# Fitting a minibinder to a DUF1330 domain-containing protein

The surface this binder covers on its target, a DUF1330 domain-containing protein, is mostly helical. It offers a stretch of nonpolar side chains, along with two glutamates and a lysine from a strand.

Target sequence: MAAFFIVTTTVKDSEAYQTYVQSVGPTLVAFGGKALLRGKAVAALAGTMTHQMVGIIEFPDIDELNAWHASEAYQVLIPLRSRAADMTITSYVVPA

Starting binder, 90 residues: SRLDDLKMAVAIFKGNIQAFEHAIDRMKRLGDDSEETKSDIRSVENTTGNAAKTIYEEYLKDDDDEDTKEQKELYKKLLKRFKRAVKRFQ

Folding the sequences together gives this model.
């Protein structure tokens, strides 16, 4: 079953954010992750919007997504992520 | 600090090696030797190699600092580990 995560982002430090994005890319590739979409928020059509940017990354299945998130490759980047941006990252599975 | 920056760079290098090893293991487990998969793994290899080069050139080349000795030894072990993974990919 295919899986994906949605990340919404407010950048705090542009230089750190560029470094984070460049560093996280190889970790995603290694676990079969591929970018589906990127976007900027325009308006809150319903509910509350907290971040200006959105990304969607697909994975072959939820096991690879979870393995990526738990990997040392990604986990070592979390202090940099926290300095770079406020992020909400939520994982999903595609229902059968 | 410079030592903190070196520690972070070495930690990222270690993580990149693990990502590279995982990608190779995944390719072999799935029997997927497509050119797309090989190109993806080569991209991870290149990023990992660049991290190693940056650490050496910015921190360890001409380095006599006692404060960096532990990270220098860790870097050497990681570089051997990385070279082994490169051979496994080939």
């Amino acid at each position: 079953m295919a899986a994906f995560f949605i990340v919404t982002t407010t950048v705090k430090d542009s230089e750190a954010y560029q470094t984070y994005v460049q560093s996280v890319g190889p970790t995603l590739v290694a676990f079969g992750g591929k970018a589906l979409l990127r976007g900027k928020a325009v308006a809150a059509l319903a509910g509350t919007m907290t971040h200006q940017m959105v990304g969607i990354i697909e994975f072959p299945d939820i096991d690879e997504l979870n393995a990526w998130h738990a990997s040392e490759a990604y986990q070592v980047l979390i202090p940099l992520r926290s300095r770079a941006a406020d992020m909400t990252i939520t994982s999903y599975v595609v229902p059968a | 600090s410079r030592l903190d920056d070196l520690k972070m760079a070495v930690a990222i290098f270690k993580g990149n090696i693990q990502a590279f090893e995982h990608a190779i293991d995944r390719m072999k487990r799935l029997g997927d030797d497509s050119e797309e998969t090989k190109s993806d793994i080569r991209s991870v290899e290149n990023t990992t190699g660049n991290a190693a080069k940056t650490i050496y050139e910015e921190y360890l080349k001409d380095d006599d600092d006692e404060d960096t000795k532990e990270q220098k030894e860790l870097y050497k072990k990681l570089l051997k580990r990385f070279k082994r993974a490169v051979k496994r990919f080939q």

On the binder's first helix, M8, A11 and I12 rest against target P79, V76 and L77. Binder K14 and Q18 meet target E72, while binder H22, R26 and R29 converge on target E64. The second helix covers target P26, V29 and A30 and pairs its E36 with target K34.

All structures and outcomes here are computed predictions, not laboratory measurements. Each mutant is made from the best design so far and compared with it.

## 1. A23G+E36M

Is A23G+E36M a gain, a loss or a wash?

Result: A predicted wash, so the starting design stays. Glycine gives up most of binder A23's contact with target A30, and methionine cannot keep the salt bridge to target K34. Binder R29 also loses its bridge to target E64. None of these contacts appears essential here.

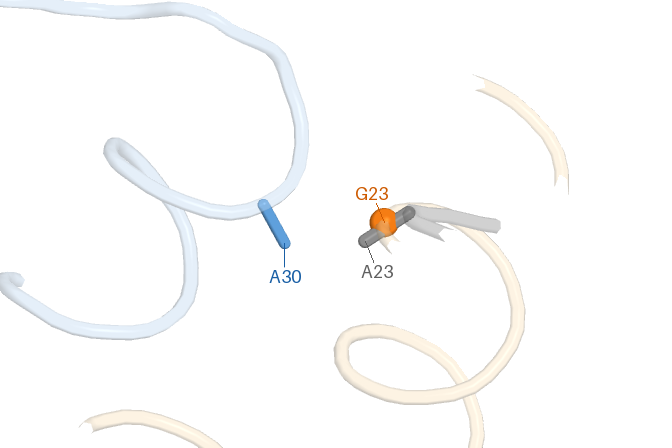
A23G beside target A30, with the old side chain gray, the new one orange and the target blue. The close-ups each come from a single predicted structure, whose polar contacts are dashed; only those that persist from model to model count as bonds in the text.

## 2. A11V+R26Y

Would A11V+R26Y hurt how this binder sticks to the target?

Result: Yes, it is predicted to hurt, and the pair is dropped. Binder V11 touches target V76 as alanine does. Binder Y26 lies against target E64, but the salt bridges from binder positions 26 and 29 disappear. Lost charge pairing is a plausible cause, though the valine may contribute.

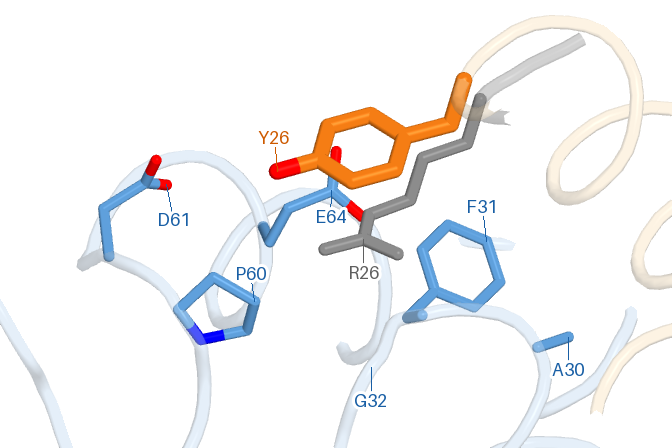
R26Y near target F31, P60 and E64.

## 3. R26K+V44I

What happens to binding if we go with R26K+V44I?

Result: Predicted binding is roughly unchanged, and neither substitution is kept. Binder K26 only grazes target E64, which loses its polar links to binder positions 22, 26 and 29. The slightly larger binder I44 adds target P26 to its contacts, so extra packing may offset those losses.

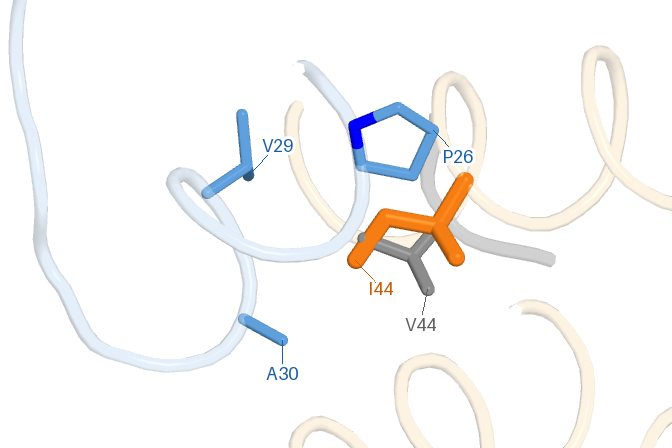
V44I with target P26, V29 and A30.

## 4. H22E+E36D

If you try H22E+E36D, what outcome do you anticipate?

Result: Essentially no predicted change, so the starting design remains. Binder E22 loses histidine's hydrogen bond to target E64, and the shorter D36 finds no lasting partner. New contacts, binder M8 with target L80 and binder A19 with target P26, may compensate.

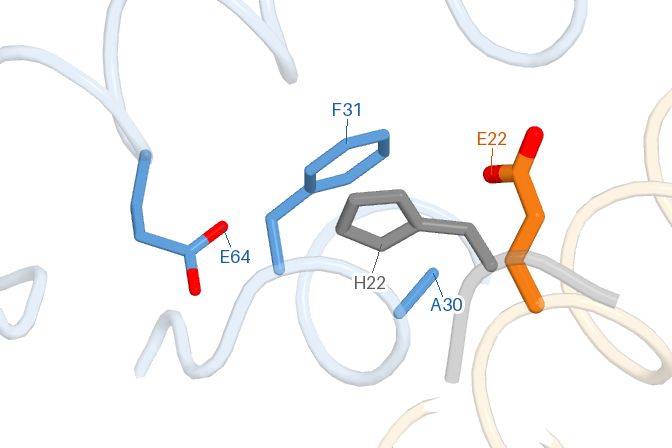
H22E with target A30, F31 and E64.

## 5. V44Y

What is your verdict on V44Y: a help, a hindrance or neither?

Result: A large predicted hindrance, and it is discarded. Binder V44 sits against target V29 and A30, but with tyrosine the binder can no longer be placed reliably. The space between these helices probably admits a branched aliphatic side chain but not a large ring.

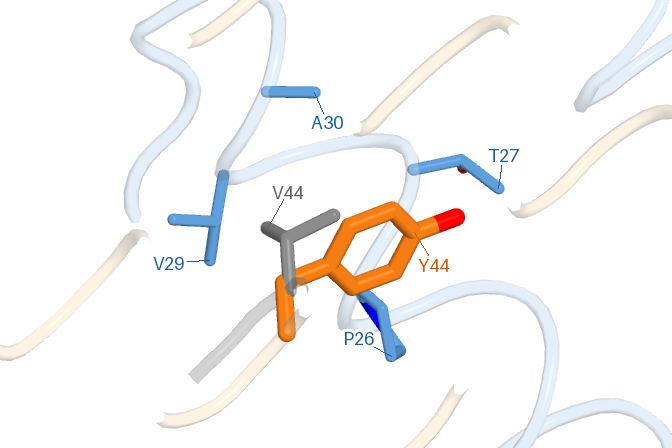
V44Y with target P26, T27, V29 and A30.

## 6. I12Y+H22W

A quick check on I12Y+H22W: gain, loss or wash?

Result: A large predicted loss, so both are left behind. Binder Y12 keeps target L77 and also reaches S23 and V76. Binder W22 keeps target F31 and adds A67, but gives up the hydrogen bond to target E64. The added contacts do not explain the decline, and either ring could be responsible.

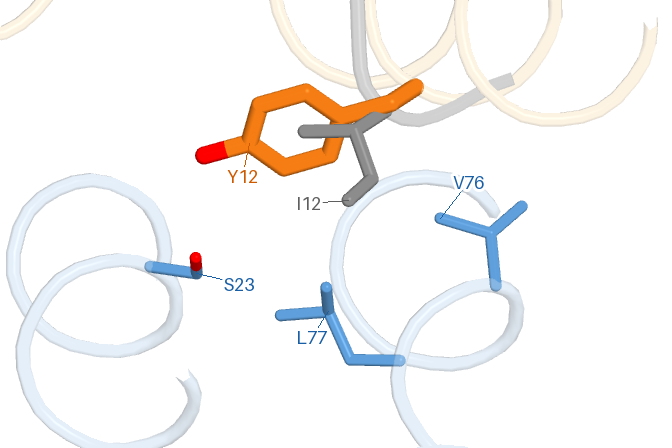
I12Y with target S23, V76 and L77.

## 7. G15E+Q18P

Would G15E+Q18P weaken the binder's hold?

Result: Yes, severely in the prediction, and the mutant is rejected. Binder G15 and Q18 both start out near target E72, and no dependable arrangement emerges once they change. Glutamate may bring crowding and like-charge repulsion, while proline, lacking a backbone NH, may disrupt the first helix.

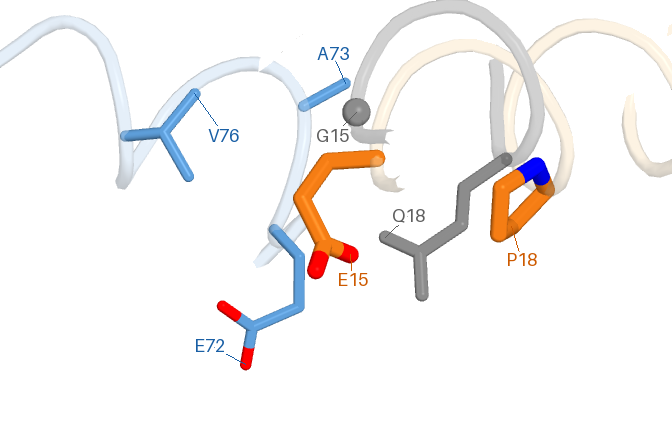
G15E+Q18P with target E72, A73 and V76.

## 8. I12F+R26E

What does I12F+R26E do to binding?

Result: Predicted binding gets much weaker, so the pair is dropped. The modelled complex is too uncertain to show new contacts. Glutamate replaces binder R26, a salt-bridge partner of target E64, and could be repelled. Phenylalanine could also be too bulky where binder I12 meets target L77.

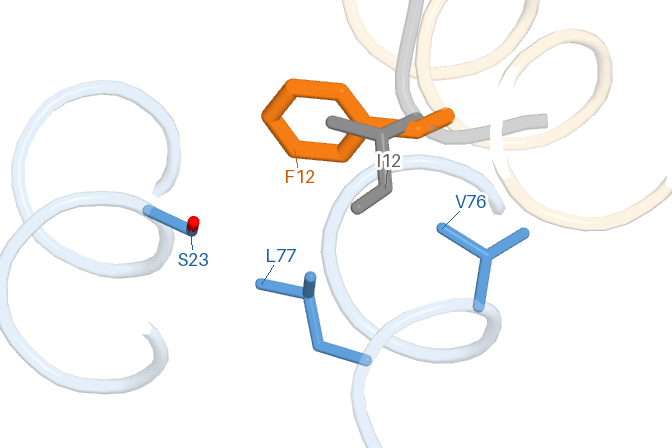
I12F with target S23, V76 and L77.

## 9. Q18K

What would you expect from Q18K?

Result: Essentially no change in predicted binding, and glutamine stays. Binder K18 still lies against target E72 and adds a salt bridge to it. That bridge may be worth little because binder K14 already pairs with the same glutamate.

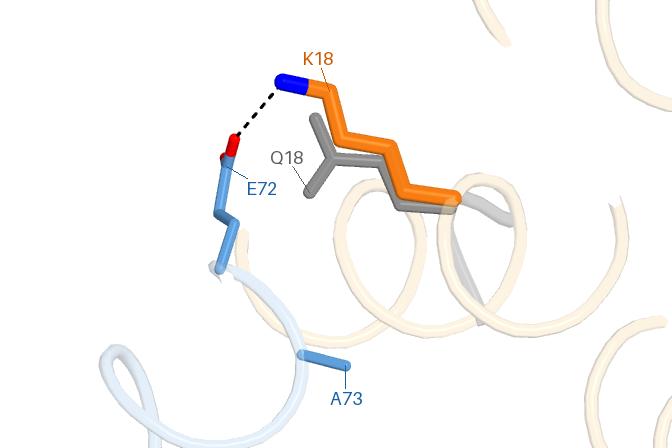
Q18K with target E72 and A73.

## 10. Q18M

Is Q18M a help, a hindrance or neither?

Result: A large predicted help, making this the best design so far. Like glutamine, binder M18 rests on target E72, and its flexible, nonpolar chain may better suit the glutamate's carbon stem.

Elsewhere, binder N16 gains a hydrogen bond to the backbone of target S23 and contact with target P26, and binder M8 reaches target L80. A few contacts go, including binder H22's hydrogen bond to target E64. The benefit may partly reflect this wider resettling.

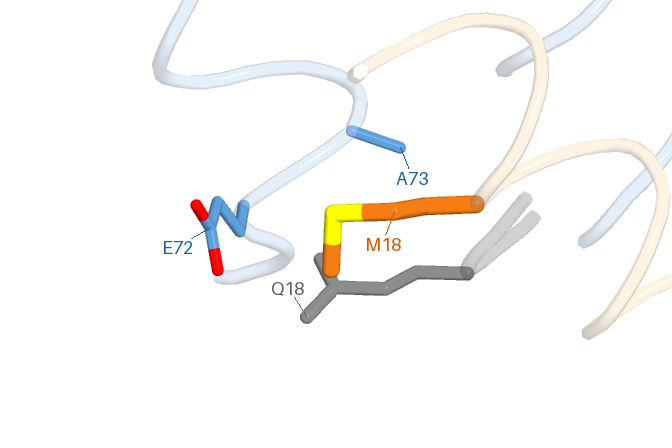
Q18M with target E72 and A73.

## 11. A23W

How about A23W: gain, loss or wash?

Result: A large predicted loss, so the Q18M design stands. Binder A23 sits directly against target A30, and tryptophan leaves the binder without a convincing placement. There is probably too little room for its double ring.

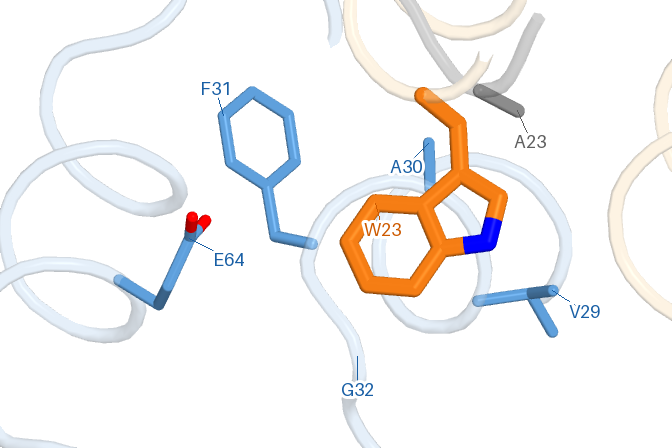
A23W near target V29, A30 and F31.

## 12. M18Y+A23E

Would M18Y+A23E hurt binding?

Result: Yes, it is predicted to hurt badly, and neither is kept. No trustworthy complex is modelled. Tyrosine may fit target E72 less well than the pliable methionine, or glutamate may force a charge against nonpolar target A30. This mutant cannot separate the two.

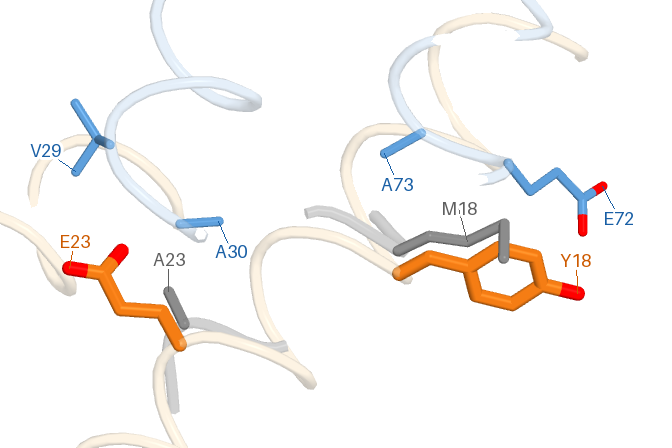
M18Y+A23E with target V29, A30, E72 and A73.

## 13. R26K

What happens if we go with R26K alone?

Result: Predicted binding gets much weaker, so arginine stays. Binder K26 retains the salt bridge to target E64 but loses arginine's packing against target F31 and E64. Binder N16 loses its hold on target S23 and P26, and binder A19 also leaves P26.

Arginine's broad, flat end seems to supply more than charge. The same substitution is tolerated in mutant 3, but there it comes with V44I and without Q18M.

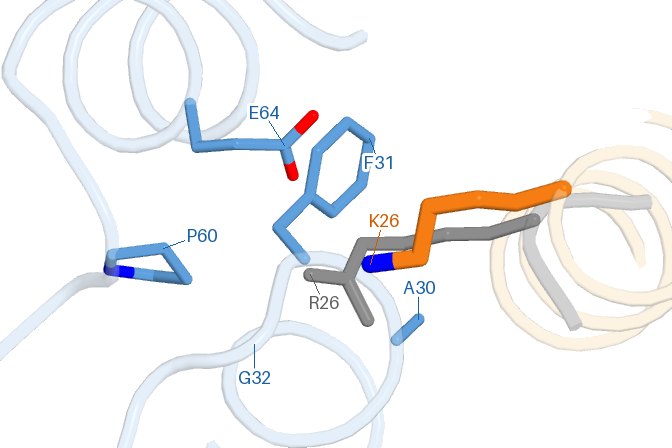
R26K near target F31, P60 and E64.

## 14. E36W

If you try E36W, what do you anticipate?

Result: A predicted decline, and glutamate is retained. The salt bridge to target K34 vanishes, and binder W36 makes no consistent contact in return. Mutants 1 and 4 lose this bridge without an overall penalty, so the cost may come from tryptophan itself or from the different background.

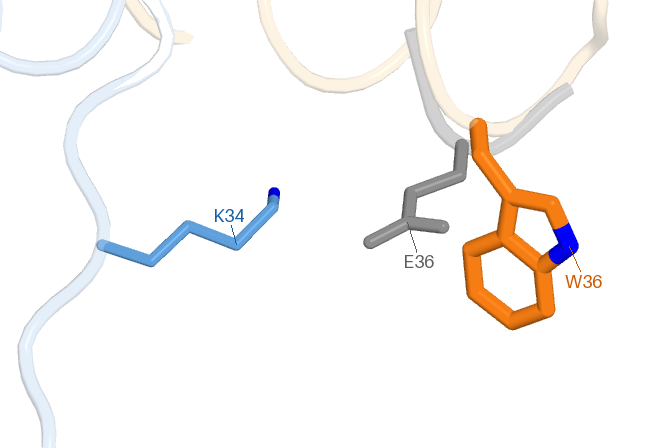
E36W with target K34.

## 15. N16L+H22R

Your verdict on N16L+H22R: help, hindrance or neither?

Result: A predicted help, and both join Q18M in the best design so far. Binder R22 keeps histidine's contacts with target A30 and F31, adding a hydrogen bond to the A30 backbone and a salt bridge to target E64. Binder L16 gives up the hydrogen bond to target S23 but stays on target P26, a suitably nonpolar partner. Either substitution, or both, could account for the gain.

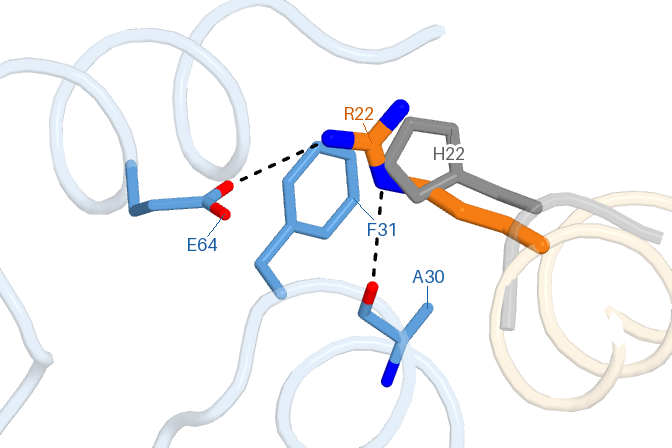
H22R with target A30, F31 and E64.

## 16. R22Q

A quick check on R22Q: gain, loss or wash?

Result: A predicted loss, so arginine remains. The shorter, neutral binder Q22 only brushes target A30 and F31, with neither the backbone hydrogen bond nor the bridge to target E64. This single change suggests that arginine's reach and charge matter in this design.

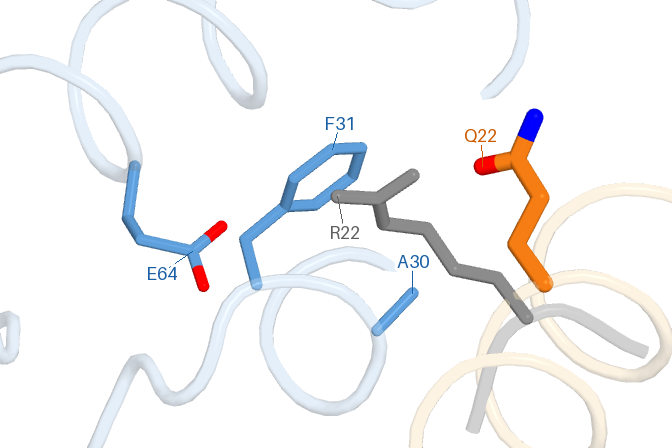
R22Q with target A30, F31 and E64.

## 17. M8W+R22Q

Would M8W+R22Q hurt how the binder sticks?

Result: Yes, it is predicted to hurt a great deal, and the pair is discarded. Binder W8 settles against target P79 and L80, where methionine only skims the surface, while binder Q22 again loses arginine's interactions. The drop exceeds that of R22Q alone, suggesting that tryptophan adds a cost its contacts do not explain.

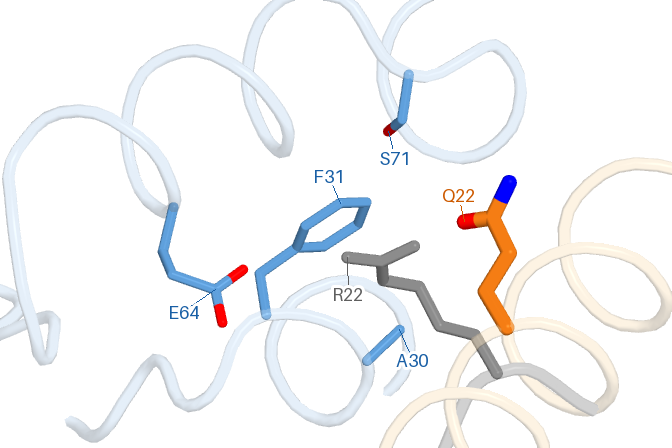
R22Q with target A30, F31, E64 and S71.

## What this target wants

The best design overall is N16L+Q18M+H22R. It is predicted to bind far better than the start, with a confidently modelled interface.

Final sequence: SRLDDLKMAVAIFKGLIMAFERAIDRMKRLGDDSEETKSDIRSVENTTGNAAKTIYEEYLKDDDDEDTKEQKELYKKLLKRFKRAVKRFQ

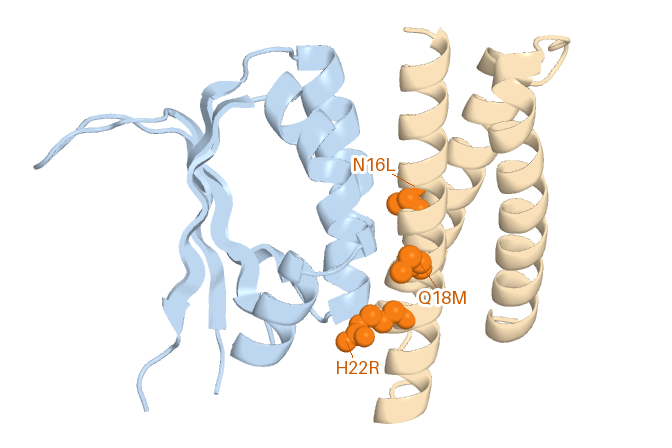
The final complex, with the target pale blue, the binder pale orange and the side chains that differ from the start as orange spheres.

On the binder's first helix, the predictions favor methionine at 18 against target E72, with binder K14 supplying the salt bridge. They favor arginine at both 22 and 26, over glutamine and lysine respectively, to engage the region around target F31 and E64. Binder A11 and I12 provide nonpolar cover for target V76 and L77, as binder L16 and A19 do for target P26.

On the second helix, they favor a modest aliphatic side chain at 44, which joins binder D40 and T47 in covering target P26 and V29. Binder E36 pairs with target K34, though that bridge appears dispensable in some settings.

Above all, the predictions disfavor added bulk. Every mutant that introduces an aromatic ring fares worse, with single substitutions showing this at binder positions 23, 36 and 44. On evidence from pairs only, they also argue against proline at 18 and glutamate at 15, 23 or 26. The favored binder keeps side chains compact where the helices meet and uses long, flexible ones to reach the target's glutamates.